Changing an antibody Fv against a Schistosoma PDZ domain-containing protein, one candidate at a time

The target is a PDZ domain-containing protein from Schistosoma, possibly one domain of it: MKESAESQYHRARLCHLKLWPNFSGYGFSLRTDSFKHEHKVENVEPLSPSESGGLLNEDIILMVNNKTVDRLSHTDVVKVIKERSDVELLVAQPKDLAYFRKFPDVISAAIKNPIRCETSEEVIYTF
The starting antibody, heavy-chain variable domain then light-chain variable domain, is: VH: EVQLVQSGAEVKKPGASVKVSCKASGYGSGSRETHWVRQAPGQGLEWMGRINTYSGDTNYAQKFQGRVTMTRDTSISTAYMELSRLRSDDTAVYYCARNSLLYWGQGTLVTVSS VL: QSVLTQPPSVSEAPRQRVTISCSGSSSNIGANNVHWYQQLPGKAPKLLIYYNNKRLAGVSDRFSGSKSGTSASLAISGLQSEDEADYYCAAKDKSLNAYVFGGGTKLTVL
Every structure and effect described here is computed, not measured: each effect rests on an interface score from a structure prediction model. Residues are numbered sequentially along each chain as shown.

1. Problem: The starting antibody is the first parent. Can the variant with heavy-chain L102R (CDR-H3), light-chain Y51Q (CDR-L2) and light-chain K92A (CDR-L3) out-bind it?
Solution: No, it is predicted to fall far short, and the parent stays. In the parent, heavy-chain Leu102 packs against target Pro46 and light-chain Tyr51 against target Tyr125. Light-chain Lys92 hydrogen-bonds with the backbone of target Val123 and Thr126 and packs on Phe127. The model finds no trustworthy placement for the variant, so its new contacts can't be read. Alanine is too short and nonpolar to replace lysine's hydrogen bonds, which may contribute, but the three substitutions can't be separated.

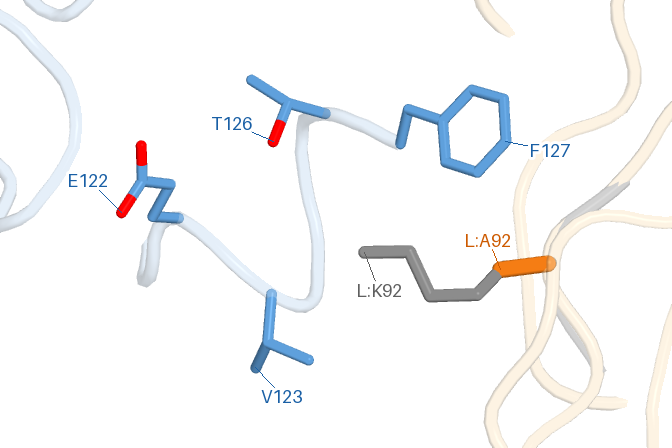
Light-chain K92A, with the variant laid onto the earlier design's pose: old side chain gray, new one orange, and target residues Glu122, Val123, Thr126 and Phe127 blue. Throughout, dashed lines are the polar contacts of just the one model drawn; a bond that most other predictions lack is treated as absent in the text.

2. Problem: Light-chain Tyr50 is a framework residue beside CDR-L2. Is binding gained or reduced with light-chain Y50F?
Solution: Reduced, and by a large predicted margin; the parent is kept. Tyr50 packs on target Leu47 and Glu51 and also hydrogen-bonds with Glu51. Phe50 still packs on Leu47, but now touches Ile124 and Tyr125 instead of Glu51, and the binder sits in a different pose. Phenylalanine keeps the aromatic ring but lacks the hydroxyl, so the lost hydrogen bond to Glu51 is a likely part of the cost.

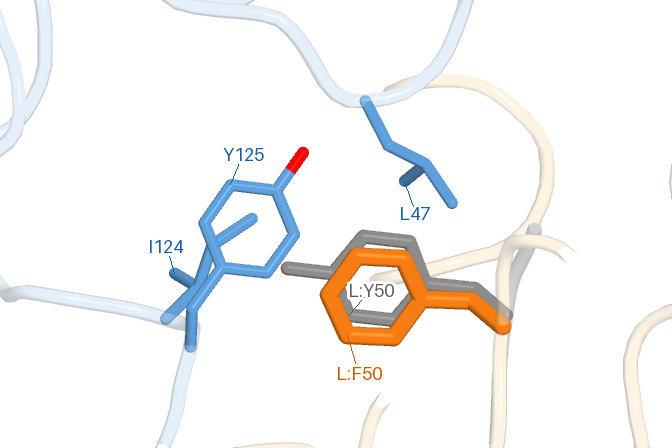
Light-chain Y50F, with the old binder laid onto the new pose, and target residues Leu47, Ile124 and Tyr125.

3. Problem: Take the same parent and make heavy-chain G28T and G30S, both in CDR-H1, together with light-chain Y50F. Is this candidate better, worse, or the same as the parent for binding the target?
Solution: Worse, by a wide predicted margin, so the parent is unchanged. Heavy-chain Gly28 makes only slight contact with target Glu45, while the backbone of Gly30 hydrogen-bonds with Ser24 and Glu45. No reliable pose emerges for the variant. Since Y50F alone already brings a large predicted loss, it may account for much of this one, and the two glycine substitutions can't be judged here.

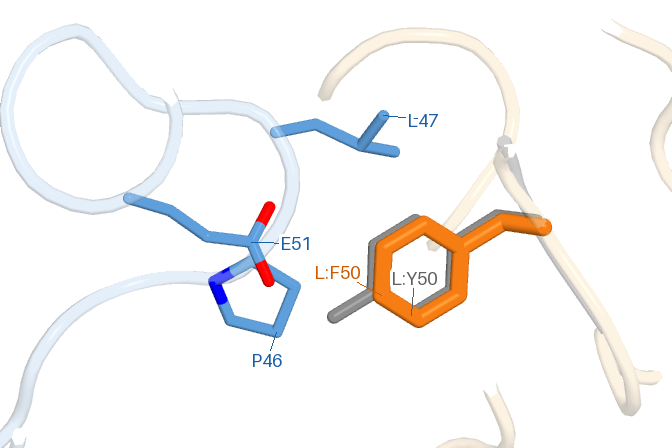
Light-chain Y50F, with the variant laid onto the earlier design's pose, and target residues Pro46, Leu47 and Glu51.

4. Problem: How would heavy-chain S29E and E33F, both in CDR-H1, combined with light-chain K92Y in CDR-L3, change the binder's engagement with the target?
Solution: They are predicted to weaken it plainly, and the parent remains in place. Heavy-chain Ser29 loses its hydrogen bond to target Glu45, and Glu29 finds no steady partner. Heavy-chain Glu33 packs on Asn22; Phe33 moves to Glu51, Gly54 and Leu56. Light-chain Tyr92 gives up lysine's contacts with Val123, Thr126 and Phe127 for packing on Asn43 and Pro46 and a hydrogen bond to Asn57. The whole binder shifts, and heavy-chain Arg32 no longer packs on Phe23 or Ser24. Placing an acidic residue near Glu45 may add repulsion, though no single substitution can be blamed.

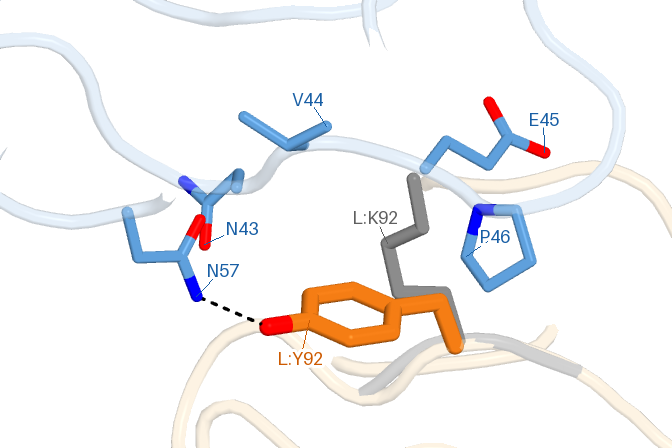
Light-chain K92Y, with the old binder laid onto the new pose, and target residues Asn43, Val44, Glu45, Pro46 and Asn57.

5. Problem: Light-chain His35 sits in CDR-L1 and only grazes target Leu47. With light-chain H35K, is binding to the target tightened or loosened?
Solution: Tightened, by the model's estimate, and this candidate becomes the new parent. Lys35 packs properly on Leu47. Nearby, light-chain Tyr51 now packs on Glu51, and light-chain Lys54 forms a salt bridge with it. In exchange, heavy-chain Asn99 loses its hydrogen bonds to Glu45 and to the backbone of Pro46. The gains around Leu47 and Glu51 probably outweigh that loss.

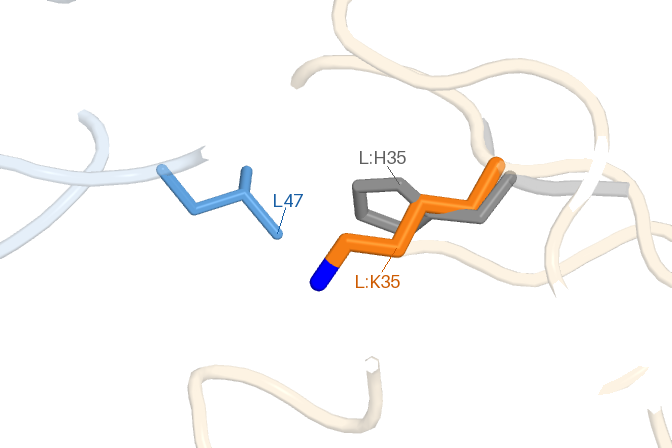
Light-chain H35K and target residue Leu47.

6. Problem: In the new parent, heavy-chain Asn52 of CDR-H2 faces the target's Pro21-Asn22 stretch. With heavy-chain N52T, does the binder become less sticky toward the target?
Solution: Yes, far less sticky, according to the prediction; the parent holds its place. The side chain of Asn52 hydrogen-bonds with the backbone of Pro21, whereas Thr52 merely brushes Asn22. Hydrogen bonds from heavy-chain Ser29 to Glu45 and from heavy-chain Arg32 to the backbone of Pro21 also vanish, as does light-chain Tyr51's packing on Glu51. Heavy-chain Asn99 regains a hydrogen bond to Glu45. Threonine is shorter and lacks the amide group, which may be why it doesn't replace asparagine's contact.

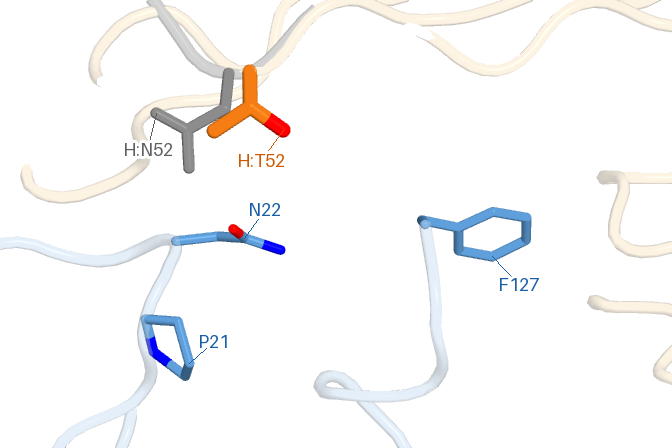
Heavy-chain N52T and target residues Pro21, Asn22 and Phe127.

7. Problem: Light-chain Tyr51 in CDR-L2 packs on target Leu47 and Glu51. Can the light-chain Y51H variant out-bind the parent?
Solution: No, it is predicted to fall short, and the parent goes on unchanged. His51 still packs on Leu47 but drops Glu51. Light-chain Asn33 picks up a hydrogen bond to Glu122, evidently not enough to compensate. Histidine's ring is smaller and more polar, which may suit this partly greasy spot less well.

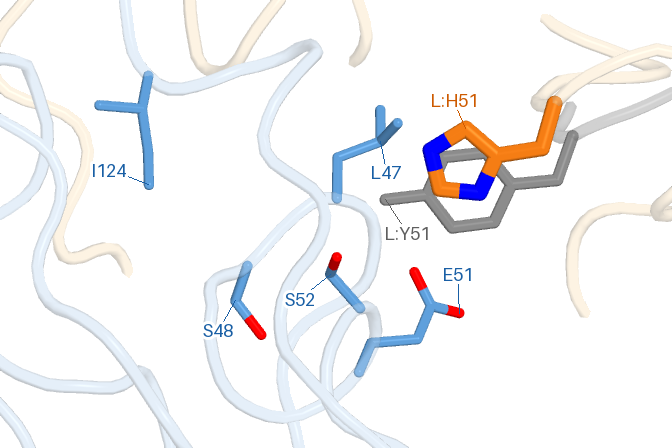
Light-chain Y51H and target residues Leu47, Ser48, Glu51, Ser52 and Ile124.

8. Problem: Heavy-chain Arg32 lies in CDR-H1, against the target's Pro21 to Ser24 segment. Is binding gained or reduced with heavy-chain R32I?
Solution: Reduced, heavily so in the prediction, and the substitution is not carried forward. Arg32 hydrogen-bonds through its side chain with the backbone of Pro21, pairs backbone to backbone with Asn22, and packs on Asn22, Phe23 and Ser24. Ile32 keeps only the packing on Asn22 and Phe23. The lost backbone pairing may be especially costly, but the contacts alone can't rank the losses.

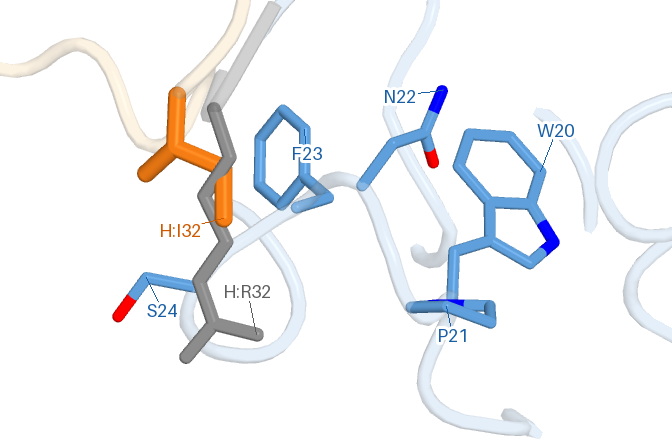
Heavy-chain R32I and target residues Trp20, Pro21, Asn22, Phe23 and Ser24.

9. Problem: Combine heavy-chain S100P in CDR-H3 with light-chain Y50Q in the framework. Is the result better, worse, or the same as the parent for binding the target?
Solution: Much worse, the model predicts, and the parent stands. Heavy-chain Ser100 packs on Leu47. Light-chain Tyr50 packs on Pro46, Leu47 and Glu51 and hydrogen-bonds with Glu51. The variant has no dependable pose to compare. Glutamine is polar but has no aromatic ring, so it probably can't reproduce tyrosine's packing; what proline contributes remains unclear.

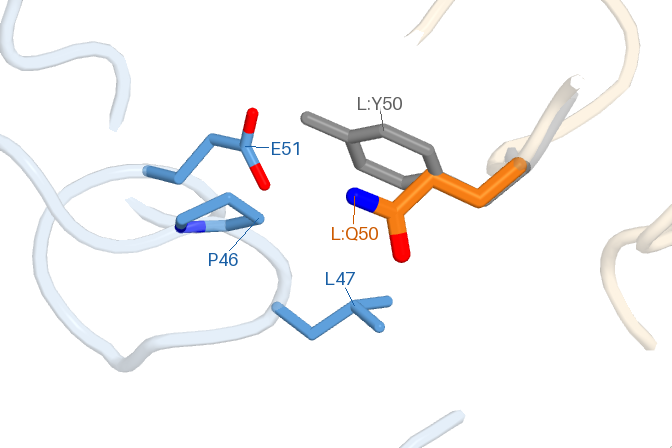
Light-chain Y50Q, with the variant laid onto the earlier design's pose, and target residues Pro46, Leu47 and Glu51.

10. Problem: How would heavy-chain L102W (CDR-H3), light-chain N32D (CDR-L1) and light-chain Y50G (framework) together change the binder's engagement with the target?
Solution: They are expected to weaken it greatly, so the parent is retained. Heavy-chain Leu102 packs on Pro46, light-chain Asn32 lightly meets Val123, and light-chain Tyr50 holds Pro46, Leu47 and Glu51. The model offers no convincing placement for the replacements. Glycine has no side chain with which to replace tyrosine's contacts, a likely contributor, though the other two substitutions may matter too.

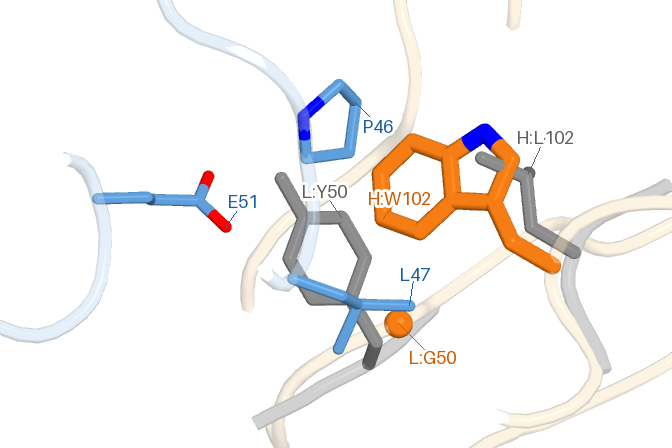
Heavy-chain L102W and light-chain Y50G, with the variant laid onto the earlier design's pose, and target residues Pro46, Leu47 and Glu51.

11. Problem: With heavy-chain G30L in CDR-H1 and heavy-chain L102M in CDR-H3, is binding to the target tightened or loosened?
Solution: Loosened, and severely, by the model's reckoning; the parent survives. Gly30 uses its backbone to hydrogen-bond with Ser24 and Glu45, and Leu102 packs on Pro46. The variant's pose is too uncertain to show what replaces these contacts. Leucine adds bulk where glycine has none, which may disturb that close backbone contact, but the pair was not split.

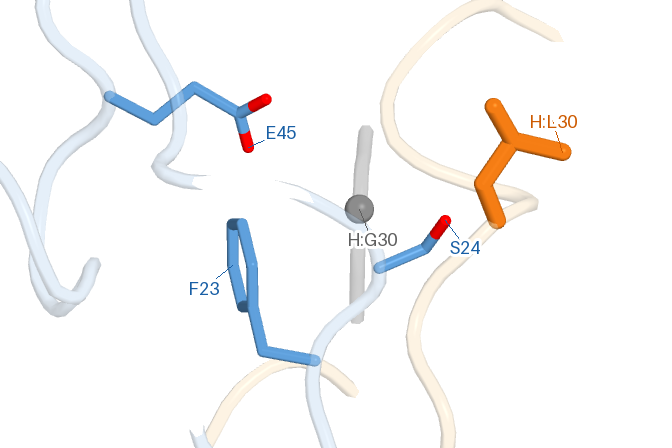
Heavy-chain G30L, with the variant laid onto the earlier design's pose, and target residues Phe23, Ser24 and Glu45.

12. Problem: Heavy-chain G28T is in CDR-H1 and heavy-chain N59Y in CDR-H2. With both, does the binder become less sticky toward the target?
Solution: No, it is predicted to be about equally sticky, and the parent is kept. Residue 28 has no steady contact with the target before or after. Asn59 only skims Phe127, and Tyr59 makes no lasting contact at all. With so little at stake at either position, a near tie is unsurprising.

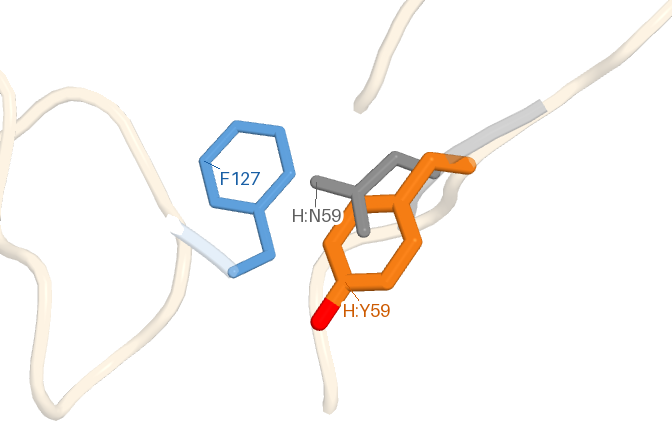
Heavy-chain N59Y and target residue Phe127.

13. Problem: Two CDR-H1 neighbors change at once, heavy-chain S31H and R32L. Can this variant out-bind the parent?
Solution: Yes, it is predicted to, and it becomes the new parent. Ser31 packs on Phe23; His31 does so too, adds packing on Leu47, and hydrogen-bonds through its side chain with the backbone of Pro46. Leu32 gives up arginine's bond to the backbone of Pro21 and its packing on Ser24, but keeps the backbone pairing with Asn22 and the packing on Asn22 and Phe23. Light-chain Tyr51 also gains Ser52. Against this, heavy-chain Leu102 and light-chain Leu56 lose Pro46, and light-chain Lys35 loses Leu47. Histidine's larger, polar ring probably helps, but the two substitutions are not tested apart.

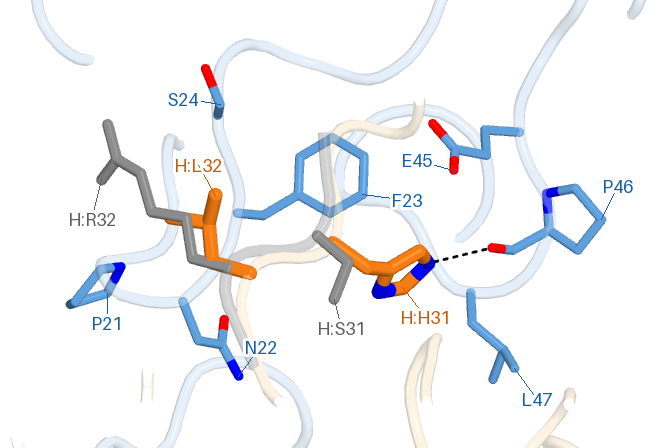
Heavy-chain S31H and R32L and target residues Pro21, Asn22, Phe23, Ser24, Glu45, Pro46 and Leu47.

14. Problem: From this newer parent, is binding gained or reduced with heavy-chain L32F (CDR-H1), heavy-chain L102K (CDR-H3) and light-chain Y50R (framework)?
Solution: Reduced, with a large predicted drop, so the parent is not replaced. Leu32 pairs with Asn22 through its backbone and packs on Asn22 and Phe23; Leu102 touches Pro46 and Leu47 only lightly; light-chain Tyr50 packs on Leu47 and Glu51 and hydrogen-bonds with Glu51. No reliable pose shows what the new residues do. Arginine's charge could attract Glu51, yet it lacks tyrosine's aromatic ring, which may be one part of the loss.

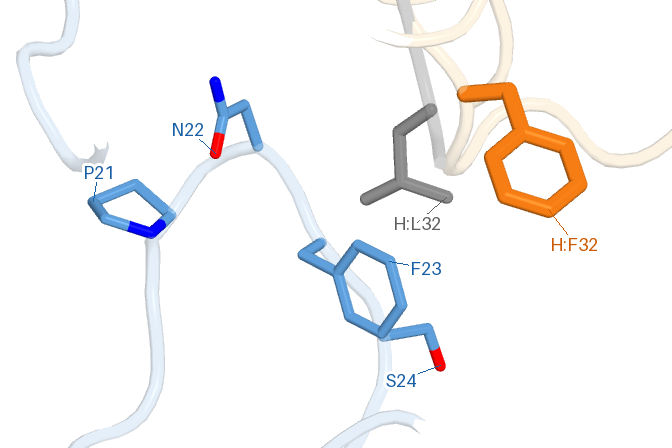
Heavy-chain L32F, with the variant laid onto the earlier design's pose, and target residues Pro21, Asn22, Phe23 and Ser24.

15. Problem: Now combine heavy-chain E33D (CDR-H1), heavy-chain R50M (CDR-H2) and light-chain Y51F (CDR-L2). Is this variant better, worse, or the same as the parent for binding the target?
Solution: Better, the model predicts, and it takes over as the parent. Arg50 barely meets Phe127, while Met50 packs on Asn22, Ile124 and Thr126. Phe51 keeps all of tyrosine's packing on Leu47, Glu51 and Ser52. Asp33 touches Asn22 less than Glu33 does. Elsewhere, heavy-chain Asn52 gains a hydrogen bond to Asn22, and heavy-chain Asp57 packs on Thr126 and Phe127, while heavy-chain Asn59 and light-chain Asn97 lose Phe127. Methionine's uncharged, nonpolar side chain probably suits the area near Ile124, though credit can't be assigned to one substitution.

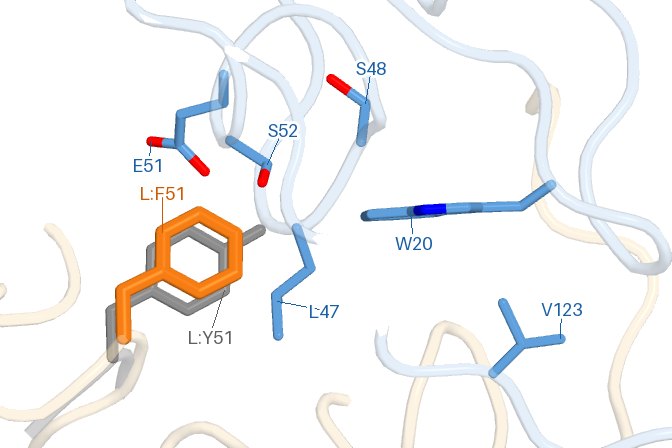
Light-chain Y51F and target residues Trp20, Leu47, Ser48, Glu51, Ser52 and Val123.

16. Problem: How would heavy-chain S29D (CDR-H1), light-chain Y50T (framework) and light-chain F51M (CDR-L2) change the binder's engagement with the target?
Solution: They are predicted to weaken it drastically, and the parent stays. Ser29 hydrogen-bonds with Glu45, Tyr50 packs on Leu47 and Glu51 and hydrogen-bonds with Glu51, and Phe51 packs on Leu47, Glu51 and Ser52. The variant's placement is too doubtful to read. Aspartate could repel the like-charged Glu45, but this candidate can't separate that from the light-chain substitutions.

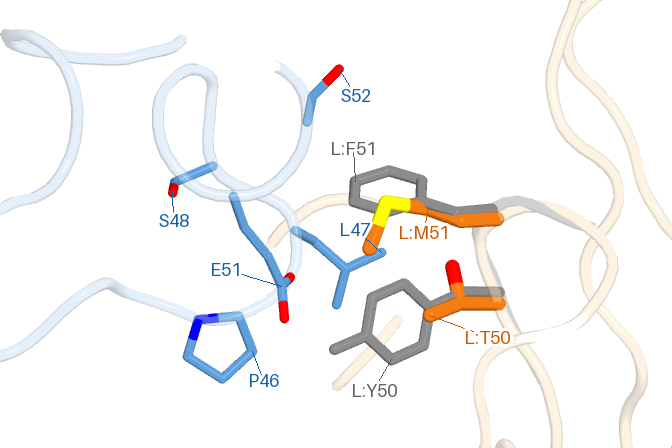
Light-chain Y50T and F51M, with the variant laid onto the earlier design's pose, and target residues Pro46, Leu47, Ser48, Glu51 and Ser52.

17. Problem: Light-chain F51M can also be made alone. With it, is binding to the target tightened or loosened?
Solution: Seemingly neither: the prediction is about level, and the parent is kept. Phe51 packs on Leu47, Glu51 and Ser52, while Met51 packs only on Glu51. Both side chains are nonpolar, which may be why the change is tolerated. It also suggests that F51M by itself does not explain the large loss seen when it is joined with S29D and Y50T.

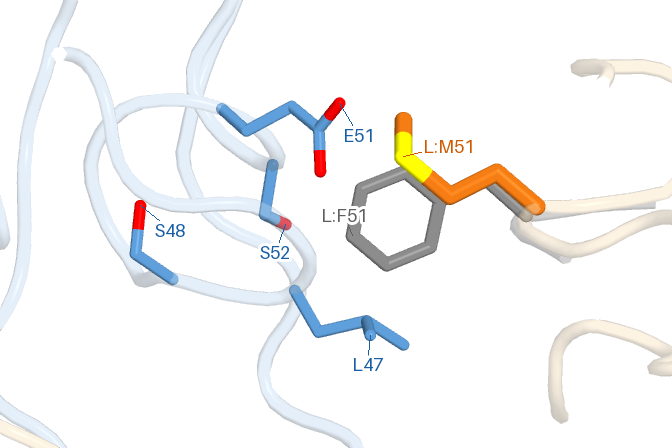
Light-chain F51M and target residues Leu47, Ser48, Glu51 and Ser52.

The overall best is the design from candidate 15, predicted to bind far better than the starting antibody. It carries heavy-chain S31H, R32L, E33D and R50M and light-chain H35K and Y51F: VH: EVQLVQSGAEVKKPGASVKVSCKASGYGSGHLDTHWVRQAPGQGLEWMGMINTYSGDTNYAQKFQGRVTMTRDTSISTAYMELSRLRSDDTAVYYCARNSLLYWGQGTLVTVSS VL: QSVLTQPPSVSEAPRQRVTISCSGSSSNIGANNVKWYQQLPGKAPKLLIYFNNKRLAGVSDRFSGSKSGTSASLAISGLQSEDEADYYCAAKDKSLNAYVFGGGTKLTVL

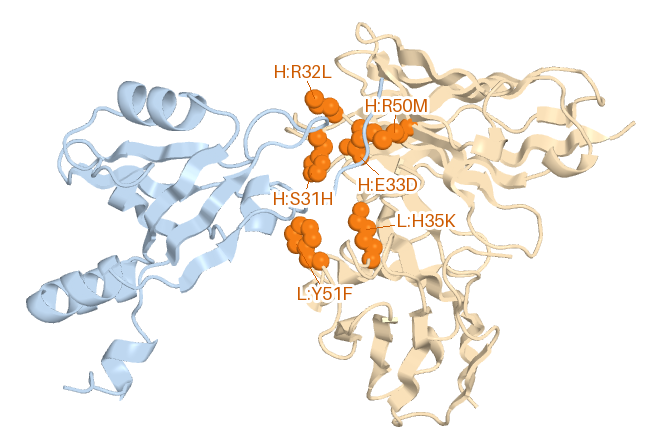
The whole final complex, with the target pale blue, the binder pale orange, and the side chains that differ from the start shown as orange spheres.

What does this target want from a binder? The predictions favor contact with three stretches: Pro21 to Ser24, Glu45 to Ser52, and the tail from Glu122 to Phe127.

Light-chain Tyr50 is the clearest anchor. It offers a ring for Leu47 and a hydrogen bond to Glu51. Phenylalanine alone brings a large predicted loss, and glutamine, glycine, arginine and threonine all appear in heavily losing combinations. Next to it, position 51 favors a nonpolar side chain: phenylalanine sits in the best design and methionine ties with it, while histidine does worse. Lysine at light-chain position 35 is favored on its own evidence, and light-chain Lys54 suits acidic Glu51.

On the heavy chain, Asn52 is worth keeping, since threonine costs much. At position 32, leucine keeps the backbone pairing with Asn22 and isoleucine does not, though leucine is tested only alongside His31. Met50 also looks favorable, again only in company.

Some cautions are weaker. Acidic residues at heavy-chain position 29, near Glu45, and replacements of heavy-chain Gly30, heavy-chain Leu102 or light-chain Lys92 appear only in losing combinations, so they are better avoided until tested singly. Heavy-chain positions 28 and 59 tolerate change together and offer little to gain from the substitutions tried.